# Reworking an antibody interface against Q9V1V9

An aspartate on a helix of the target, UniProt Q9V1V9, gave this site its most distinctive feature: it hydrogen-bonded to the backbone of the starting antibody's CDR-H3 loop. All structures and binding effects described here came from computational prediction, and none was measured.

Target sequence: MSFVVIITGIPGVGKSTITRLALQRTKAKFKLINFGDLMFEEAVKAGLVNHRDEMRKLPLEIQRDLQMKVAKKISEMARQQPILLDTHATIKTPHGYLLGLPYEVIKTLNPNFIVIIEATPSEILGRRLRDLKRDRDVETEEQIQRHQDLNRAAAIAYAMHSNALIKIIENHEDKGLEEAVNELVEILDLAVKEYA

Starting antibody Fv: VH: QVQLVQSGAEVKKPGASVKVSCETSGYTFTSYLISWVRQAPGHGLEWMGWISAYNGNTNYAQKLQGRVTMTTDTSTSTAYMELRSLRSDDTAVYYCARDRLFYYGMDVWGQGTLVTVSS VL: DIQMTQSPSSVSASVGDRVTITCRASQGISSWLAWFQHKPGKAPKLLIYAASSLQSGVPSRFSGSGSGTDFTLTISSLQPEDFATYYCQQADSFPYTFGQGTRLEIK

A model of the two together, with the target as the first chain:
């Protein structure tokens, strides 16, 4: 038995805050895992990379193998403890968007839920502008909406290859944070029956 | 359809070097690693290291560090393994293998190259 | 380094028999285990990857099972062409390490 929740959202939706608060409040003892962090760990152990920016330079079949190893590790961990998996549904490149999780990976993970954290483009832009000390390259509202649309489409494609339910959680700036956290907690609490 | 064809057998004296080639075909060379594995007479298989055909990065077995060099030539889709300062206990059949790493493994192997080191 | 121990070291069996070969890792390797068939004068051939997945082109009479430290290769109905030495190999970490081999002889 296992319980795996994939959580995704484009930068600026407040995913990390919602995740942290929900984990503090849920009745279940979830392990929070970032898929890319595990990918990097395995690549470093293998001697394939020294720095994270080298990950995209790995041979295609090696990237696919690392994804499978990480997916299998997560699947094995999920037999002992419910997993909240933080991952990118899409990856922006100069030539388009790449789907982050191929069919074989999703099948191995076998998630129960794919949770998408969203906000309006103007809310996302506002949050990104308040955080400008890091980066000048800010997407327009239209680009943000397009990115959220593709992220949602990717999540739907992942759900077609699993038994996962899709849940969209809106994080609006008025009172929306507490509601978003409560919606996520309701999903996470379902894990209690799987490990009782 | 996927093939790895290795260079022919070699006889060497102690202290010499040997360079074995592994010409690949039927797949995208730069998408995989090439691992080298050897088997001494009467012994099991021993992994020597891998090279990435994409960027030339290597990972060598610690016991061979300093004596082995692996390279690739992407224009000919060929991998090379050079072992220096040969000793009699380096007598073995040397294999190259297309390596998909941890999960999928070494799925297609070359026919092997016998290297005999004798004085 | 992870040590891989196979047993038995050799087995003699008849065509049609069910044969099992075991492999034990010195530490947990999850499912990162492969099985190879090696015939004299030929390259090793991958049979099973990830402990239980059958490589393309390998007959369905071959199967693998296990996880953690204990693994099994099974040939459900032995054929004359299955005469070979069989190796397990862990792929959890480098260096890759192999079992000592199990020689299968057909009576």
């Amino acid at each position: 038995m296992s319980f795996v929740v994939i959580i995704t959202g484009i930068p600026g939706v407040g995913k990390s805050t919602i995740t942290r608060l929900a984990l503090q409040r849920t009745k279940a003892k979830f392990k929070l895992i970032n898929f890319g962090d595990l990918m990097f760990e395995e690549a470093v152990k293998a001697g394939l990379v020294n720095h994270r920016d080298e990950m995209r330079k790995l041979p295609l079949e090696i990237q696919r193998d690392l994804q499978m190893k990480v997916a299998k590790k997560i699947s094995e961990m999920a037999r002992q403890q419910p997993i909240l998996l933080d991952t990118h549904a899409t990856i922006k490149t100069p030539h388009g968007y790449l789907l982050g999780l191929p069919y074989e990976v999703i099948k191995t993970l076998n998630p129960n839920f794919i949770v998408i954290i969203e906000a309006t483009p103007s809310e996302i832009l506002g949050r990104r502008l308040r955080d400008l000390k890091r980066d000048r390259d800010v997407e327009t509202e239209e680009q943000i909406q397009r990115h959220q649309d593709l992220n949602r489409a990717a999540a739907i494609a992942y759900a077609m290859h699993s038994n996962a339910l899709i849940k969209i959680i809106e994080n609006h700036e008025d009172k929306g944070l507490e509601e978003a956290v409560n919606e996520l907690v309701e999903i996470l609490d379902l894990a209690v029956k799987e490990y009782a | 359809q996927v093939q790895l064809v290795q260079s022919g057998a070699e006889v060497k004296k102690p202290g010499a070097s040997v360079k074995v080639s592994c010409e690949t075909s039927g797949y995208t060379f730069t998408s995989y690693l090439i691992s080298w594995v050897r088997q001494a007479p009467g012994h099991g298989l021993e992994w020597m290291g891998w090279i990435s055909a994409y960027n030339g990065n290597t990972n060598y077995a610690q016991k061979l560090q300093g004596r082995v060099t692996m390279t690739t030539d992407t224009s000919t889709s060929t991998a090379y393994m050079e072992l220096r300062s040969l000793r009699s206990d380096d007598t073995a059949v040397y294999y190259c293998a297309r390596d998909r790493l941890f999960y999928y493994g070494m799925d297609v192997w070359g026919q092997g190259t016998l290297v005999t080191v004798s004085s | 380094d992870i040590q891989m121990t196979q047993s038995p070291s050799s087995v003699s069996a008849s065509v049609g028999d069910r044969v099992t070969i075991t492999c034990r890792a010195s530490q947990g390797i999850s499912s990162w285990l492969a099985w190879f068939q090696h015939k004299p004068g030929k390259a090793p051939k991958l049979l099973i990857y990830a402990a239980s997945s059958l490589q393309s082109g390998v007959p369905s009479r071959f199967s693998g099972s296990g996880s953690g430290t204990d693994f099994t290769l099974t040939i459900s109905s032995l054929q004359p062409e299955d005469f070979a030495t069989y190796y397990c190999q862990q792929a959890d970490s480098f260096p890759y390490t192999f079992g000592q081999g199990t020689r299968l002889e057909i009576k």

Numbering runs sequentially along each chain. Antibody residues are marked VH or VL, and unmarked residues belong to the target.

Initially, VH F102, Y103 and Y104 held that aspartate, D65. VH W50 lay against the target loop at G47 and L48, while VL W32 rested on K69 and K72.

## Round 1: VH L33I and F102Y

Placed in the starting design, this pair seemed unfavorable to predicted binding. The isoleucine at VH 33 kept I62 but lost L48, perhaps because its different branching fitted less well. The tyrosine reproduced the phenylalanine's contacts with A46, D65, L66 and K69. Neither substitution was isolated, and the starting design remained the current lead.

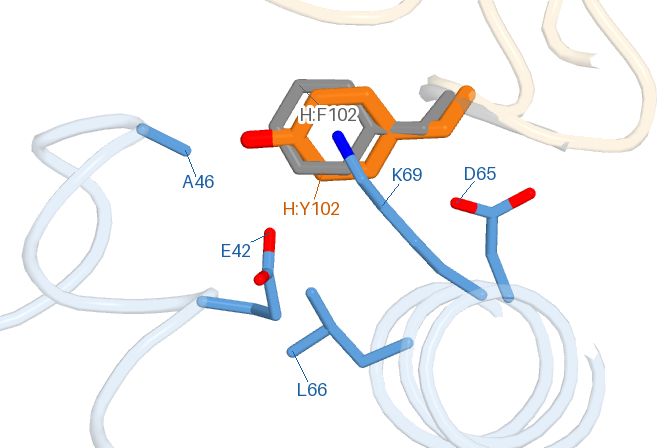
VH F102Y is shown near target E42, A46, D65, L66 and K69, with the old side chain gray, the new one orange and target residues blue. Throughout, dashed lines are the polar contacts of just the one model drawn; the text follows the consensus of the predictions, so the two can differ.

## Round 2: VH Y103K with VL S30Y, W32D and D92Y

The predicted change in binding for this set was a large decrease. Previously, VH Y103 had touched M68, VL S30 had bonded to E76, and VL W32 and D92 had engaged target K69. The variant could not be placed reliably, so its contacts offered no explanation, although replacing interface aromatics with charges plausibly cost packing. The set was dropped.

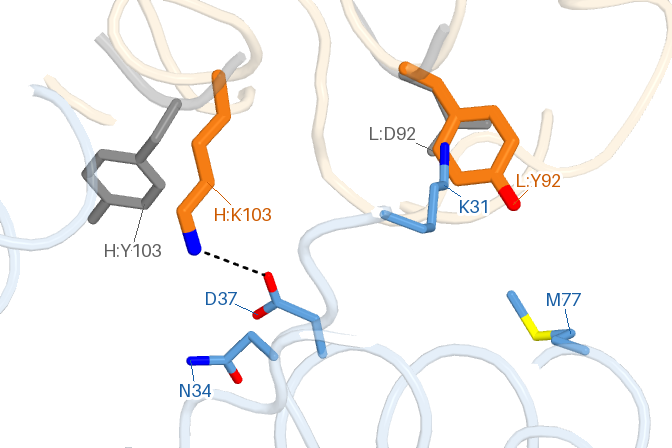
VH Y103K and VL D92Y appear with target K31, N34, D37 and M77, with the old binder overlaid on the new pose.

## Round 3: VH S52T, N55S, N59K and F102Y with VL Y96W

As for this combination, it was predicted to bind more tightly and became the current lead. VH Y102 added hydrogen bonds to the backbone of E42 and A46, which phenylalanine, lacking a hydroxyl, could not make. VH K59 gave up the asparagine's bond to A46, VH T52 only grazed L48, and VH S55 and VL W96 made no lasting contact. The tyrosine was a plausible contributor, but it had not formed those bonds in round 1, so any benefit may have depended on its companions.

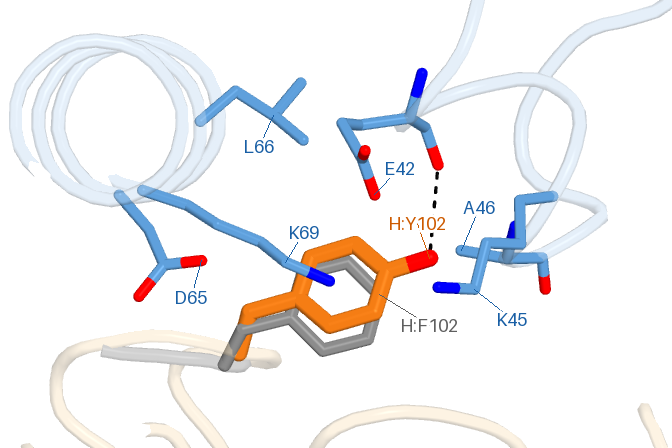
VH F102Y is shown among target E42, K45, A46, D65, L66 and K69.

## Round 4: VH Y54F

With VH Y54F applied, predicted binding was roughly maintained. The CDR-H2 tyrosine had touched only P59, whereas phenylalanine also reached the nonpolar L58 and I62. Elsewhere, VH Y102 lost its bond to A46 and VH W50 shifted off L48, possibly offsetting that gain. The current lead stood.

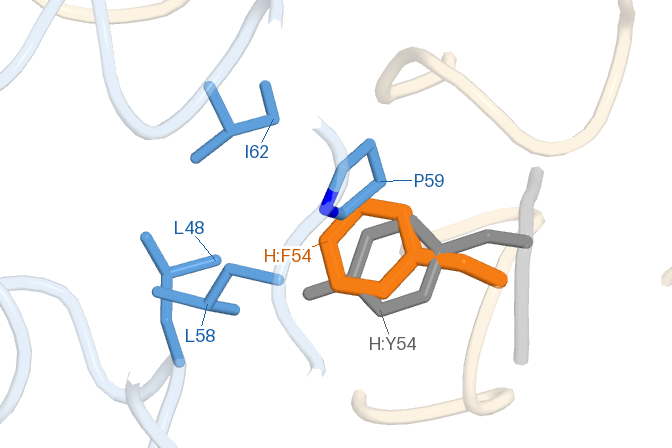
VH Y54F appears beside target L48, L58, P59 and I62.

## Round 5: VH Y54F, K59N and D99E

In the current lead, these substitutions appeared strongly unfavorable to modelled binding and were discarded. VH F54 packed as in round 4, and the restored VH N59 merely brushed A46. Neither acid at VH 99 contacted the target steadily, yet neighboring VH R100 switched its salt bridge from E61 to D65, and VH Y32 left E61. The longer glutamate may have disturbed CDR-H3, though it was never tested alone.

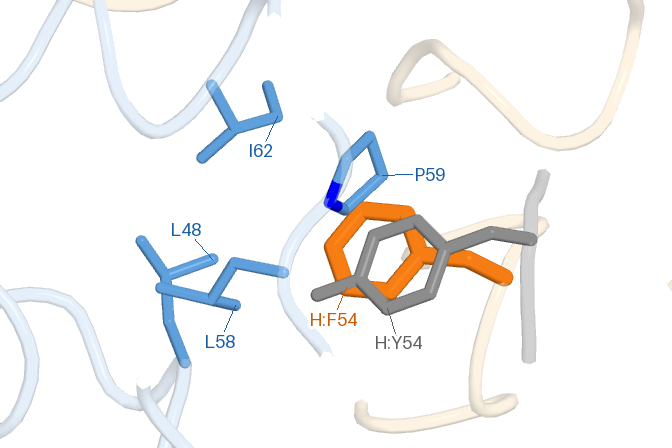
VH Y54F is drawn with target L48, L58, P59 and I62.

## Round 6: VL S30R

For VL S30R, the computed effect on binding was a decrease. The CDR-L1 serine had hydrogen-bonded to E76. Arginine formed a salt bridge there, but also lay against the positively charged K73. Repulsion, or the cost of ordering a long side chain, may have outweighed the new pairing. Serine stayed.

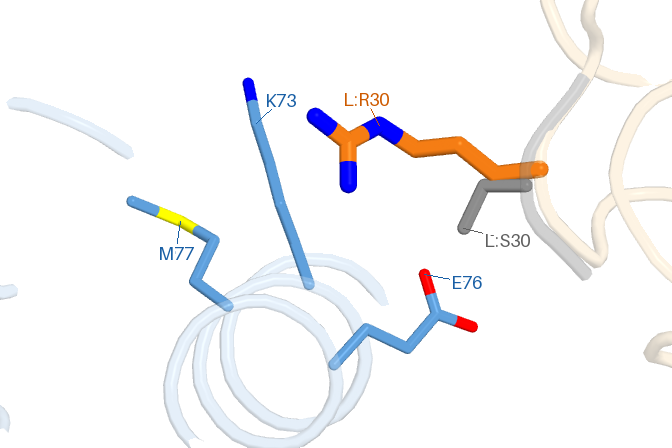
VL S30R is shown with target K73, E76 and M77.

## Round 7: VH Y54F, N57R and K59N

This trio was predicted to bind the target more tightly and was carried forward. Asparagine at VH 57 had made no stable contact, but arginine reached the L48 backbone, packed against L48 and V49, and paired with E54. VH F54 covered L58, P59 and I62, and VH N59 regained its bond to A46, although VH Y102 lost its bonds to E42 and A46.

Because the other two substitutions had also appeared in round 5, arginine was the likeliest contributor. Its long stem and hydrogen-bonding tip suited a loop offering both nonpolar surface and exposed backbone.

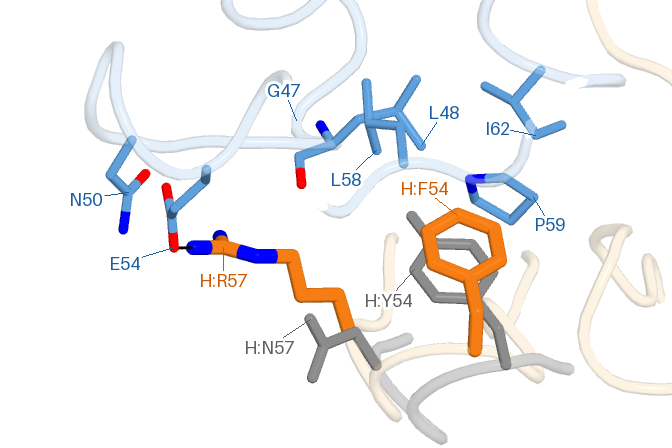
VH Y54F and N57R appear with target G47, L48, N50, E54, L58, P59 and I62.

## Round 8: VH Y32R, F54M and L101K

With these substitutions applied, expected binding was greatly reduced. VH R32 gained a salt bridge to E61, but VH M54 lost L58 and I62. Leucine at VH 101 had packed against D65 and L66, while lysine scarcely reached D65 despite its opposite charge. Lost nonpolar packing probably outweighed the added attraction, and the current lead was retained.

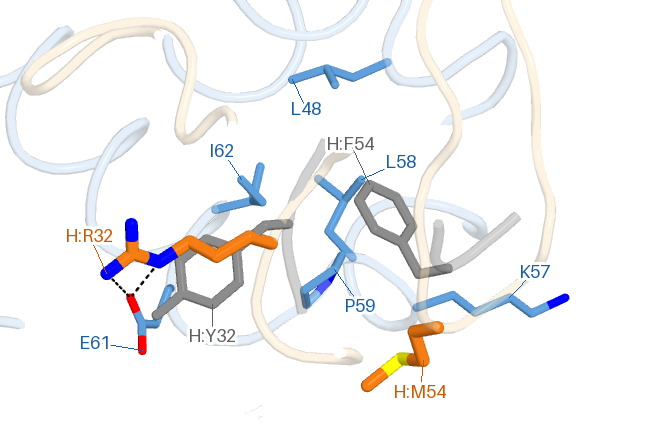
VH F54M and Y32R are shown near target L48, K57, L58, P59, E61 and I62.

## Round 9: VL A34N

VL A34N seemed inconsequential for predicted binding and was not kept. Neither side chain engaged the target consistently. Elsewhere, E61 exchanged its salt bridge with VH R100 for a hydrogen bond with VH S31.

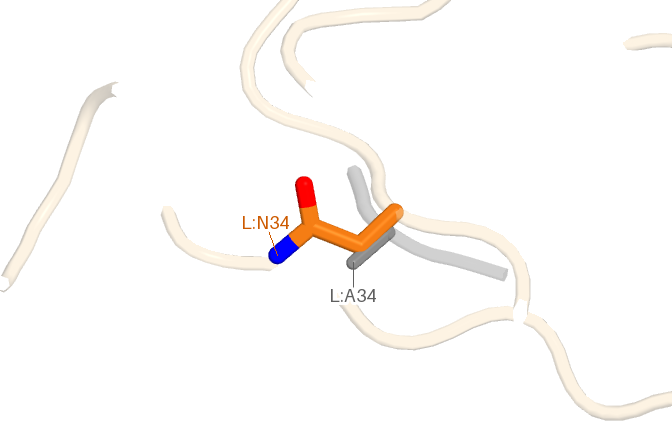
VL A34N is shown with no target residue close enough to draw.

## Round 10: VH L33F and A53P

The modelled change in binding for this pair was a decrease. Phenylalanine at VH 33 added L48 to the leucine's contact with I62, while the proline made no steady contact. However, VH W50 lost L48, and VL D92 lost a salt bridge to K69. The larger ring may have competed with the tryptophan for space. The pair was set aside.

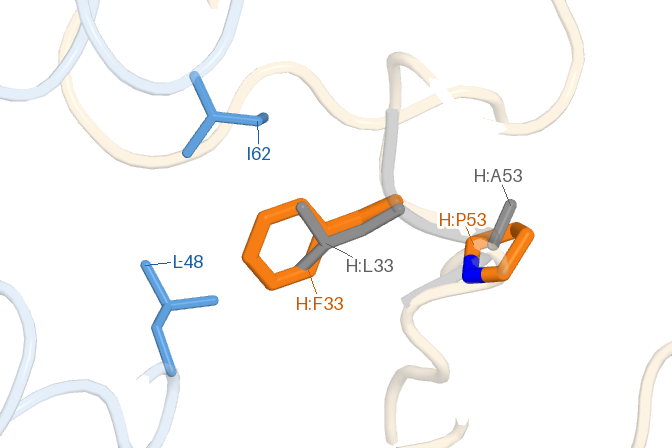
VH L33F and A53P appear with target L48 and I62.

## Round 11: VH Y102E and Y103A with VL W32E

As for this set, it was predicted to bind far more loosely and was dropped. Glutamate at VH 102 surrendered the tyrosine's packing against A46 and L66, alanine at VH 103 left M68, and both positions lost their backbone bonds to D65. VL E32 formed salt bridges with K69 and K73 but approached the like-charged E42. Charge pairing apparently could not replace the fit of the aromatic rings.

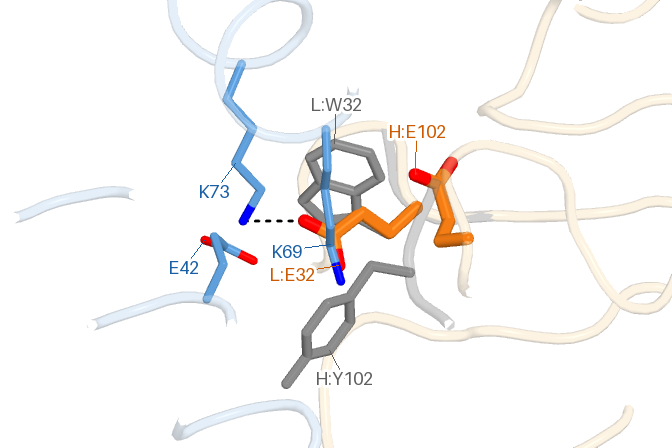
VL W32E and VH Y102E are drawn with target E42, K69 and K73, with the old binder overlaid on the new pose.

## Round 12: VH A53P with VL A50D

With both applied, computed binding was about the same. The proline again stayed clear of the target, while the CDR-L2 aspartate made a salt bridge to K72 where alanine had offered no regular contact. Such bridges often barely repay the cost of shedding water, which may have been true here. The current lead was unchanged.

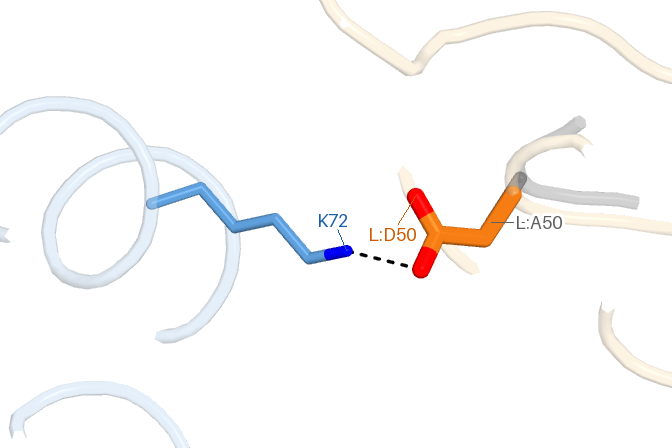
VL A50D is shown beside target K72.

## Round 13: VH T30I, S31T and A53P with VL A50D

Together, these substitutions seemed slightly favorable to predicted binding and gave the new current lead. Threonine at VH 31 packed against E61, which serine had only skimmed, while VH 30 remained at the fringe of P59. VL D50 again paired with K72, and VL S31 also bonded to that lysine. Against this, VH R100 lost its bridge to E61 and VH Y104 its bond to D65. Comparison with round 12 suggested that the two CDR-H1 substitutions supplied the small margin, without distinguishing between them.

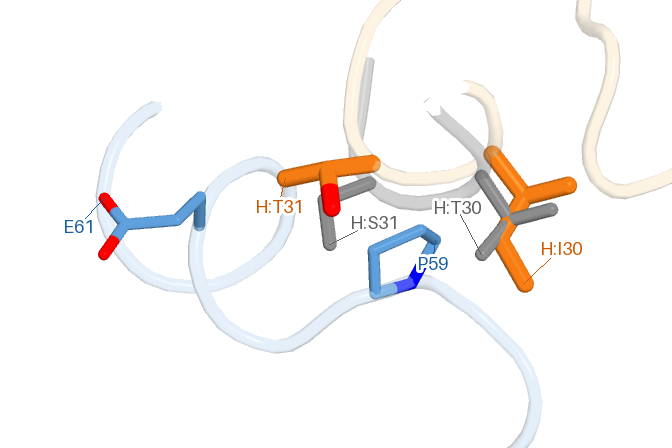
VH S31T and T30I appear near target P59 and E61.

## Round 14: VH W50I

For VH W50I, the predicted change in binding was a large decrease. Tryptophan had covered G47 and L48, whereas isoleucine made no sustained contact. VH R57 also lost its bond to the L48 backbone, and VH F54 lost I62. The broad ring probably lay flat against the glycine and steadied the rest of CDR-H2 on the target. Tryptophan stayed.

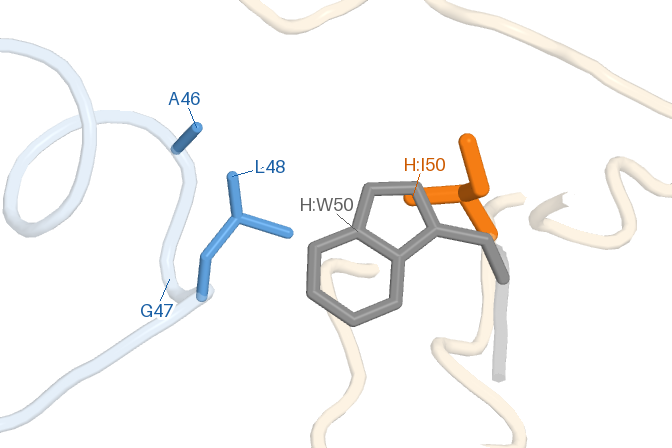
VH W50I is shown with target A46, G47 and L48.

## The resulting design

The round 13 design was the best overall, with predicted binding far better than at the start and a confidently modelled interface. It carried VH T30I, S31T, S52T, A53P, Y54F, N55S, N57R and F102Y, plus VL A50D and Y96W.

Final sequence: VH: QVQLVQSGAEVKKPGASVKVSCETSGYTFITYLISWVRQAPGHGLEWMGWITPFSGRTNYAQKLQGRVTMTTDTSTSTAYMELRSLRSDDTAVYYCARDRLYYYGMDVWGQGTLVTVSS VL: DIQMTQSPSSVSASVGDRVTITCRASQGISSWLAWFQHKPGKAPKLLIYDASSLQSGVPSRFSGSGSGTDFTLTISSLQPEDFATYYCQQADSFPWTFGQGTRLEIK

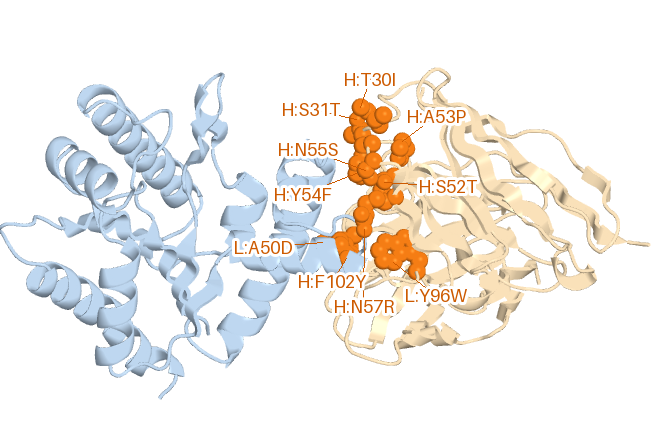
The whole final complex is shown with the target pale blue, the binder pale orange and side chains that differ from the start as orange spheres.

## What this target wants from a binder

At the target loop, the predictions favored tryptophan at VH 50 over G47 and L48, the clearest single-position result. Grouped substitutions also supported arginine at VH 57 reaching the loop backbone, alongside asparagine at VH 59 and an aromatic ring at VH 54 against P59.

Along the helix, they favored leucine at VH 101, aromatic residues at VH 102 and 103 with their backbones bonded to D65, and tryptophan at VL 32 across K69 and K72. A small polar serine at VL 30 suited E76, and aspartate at VL 50 was accommodated beside K72.

The predictions disfavored arginine near K73 and sets that replaced VH L33 or lengthened VH D99. Every set that traded nonpolar or aromatic packing for charge fared far worse, even when new salt bridges formed.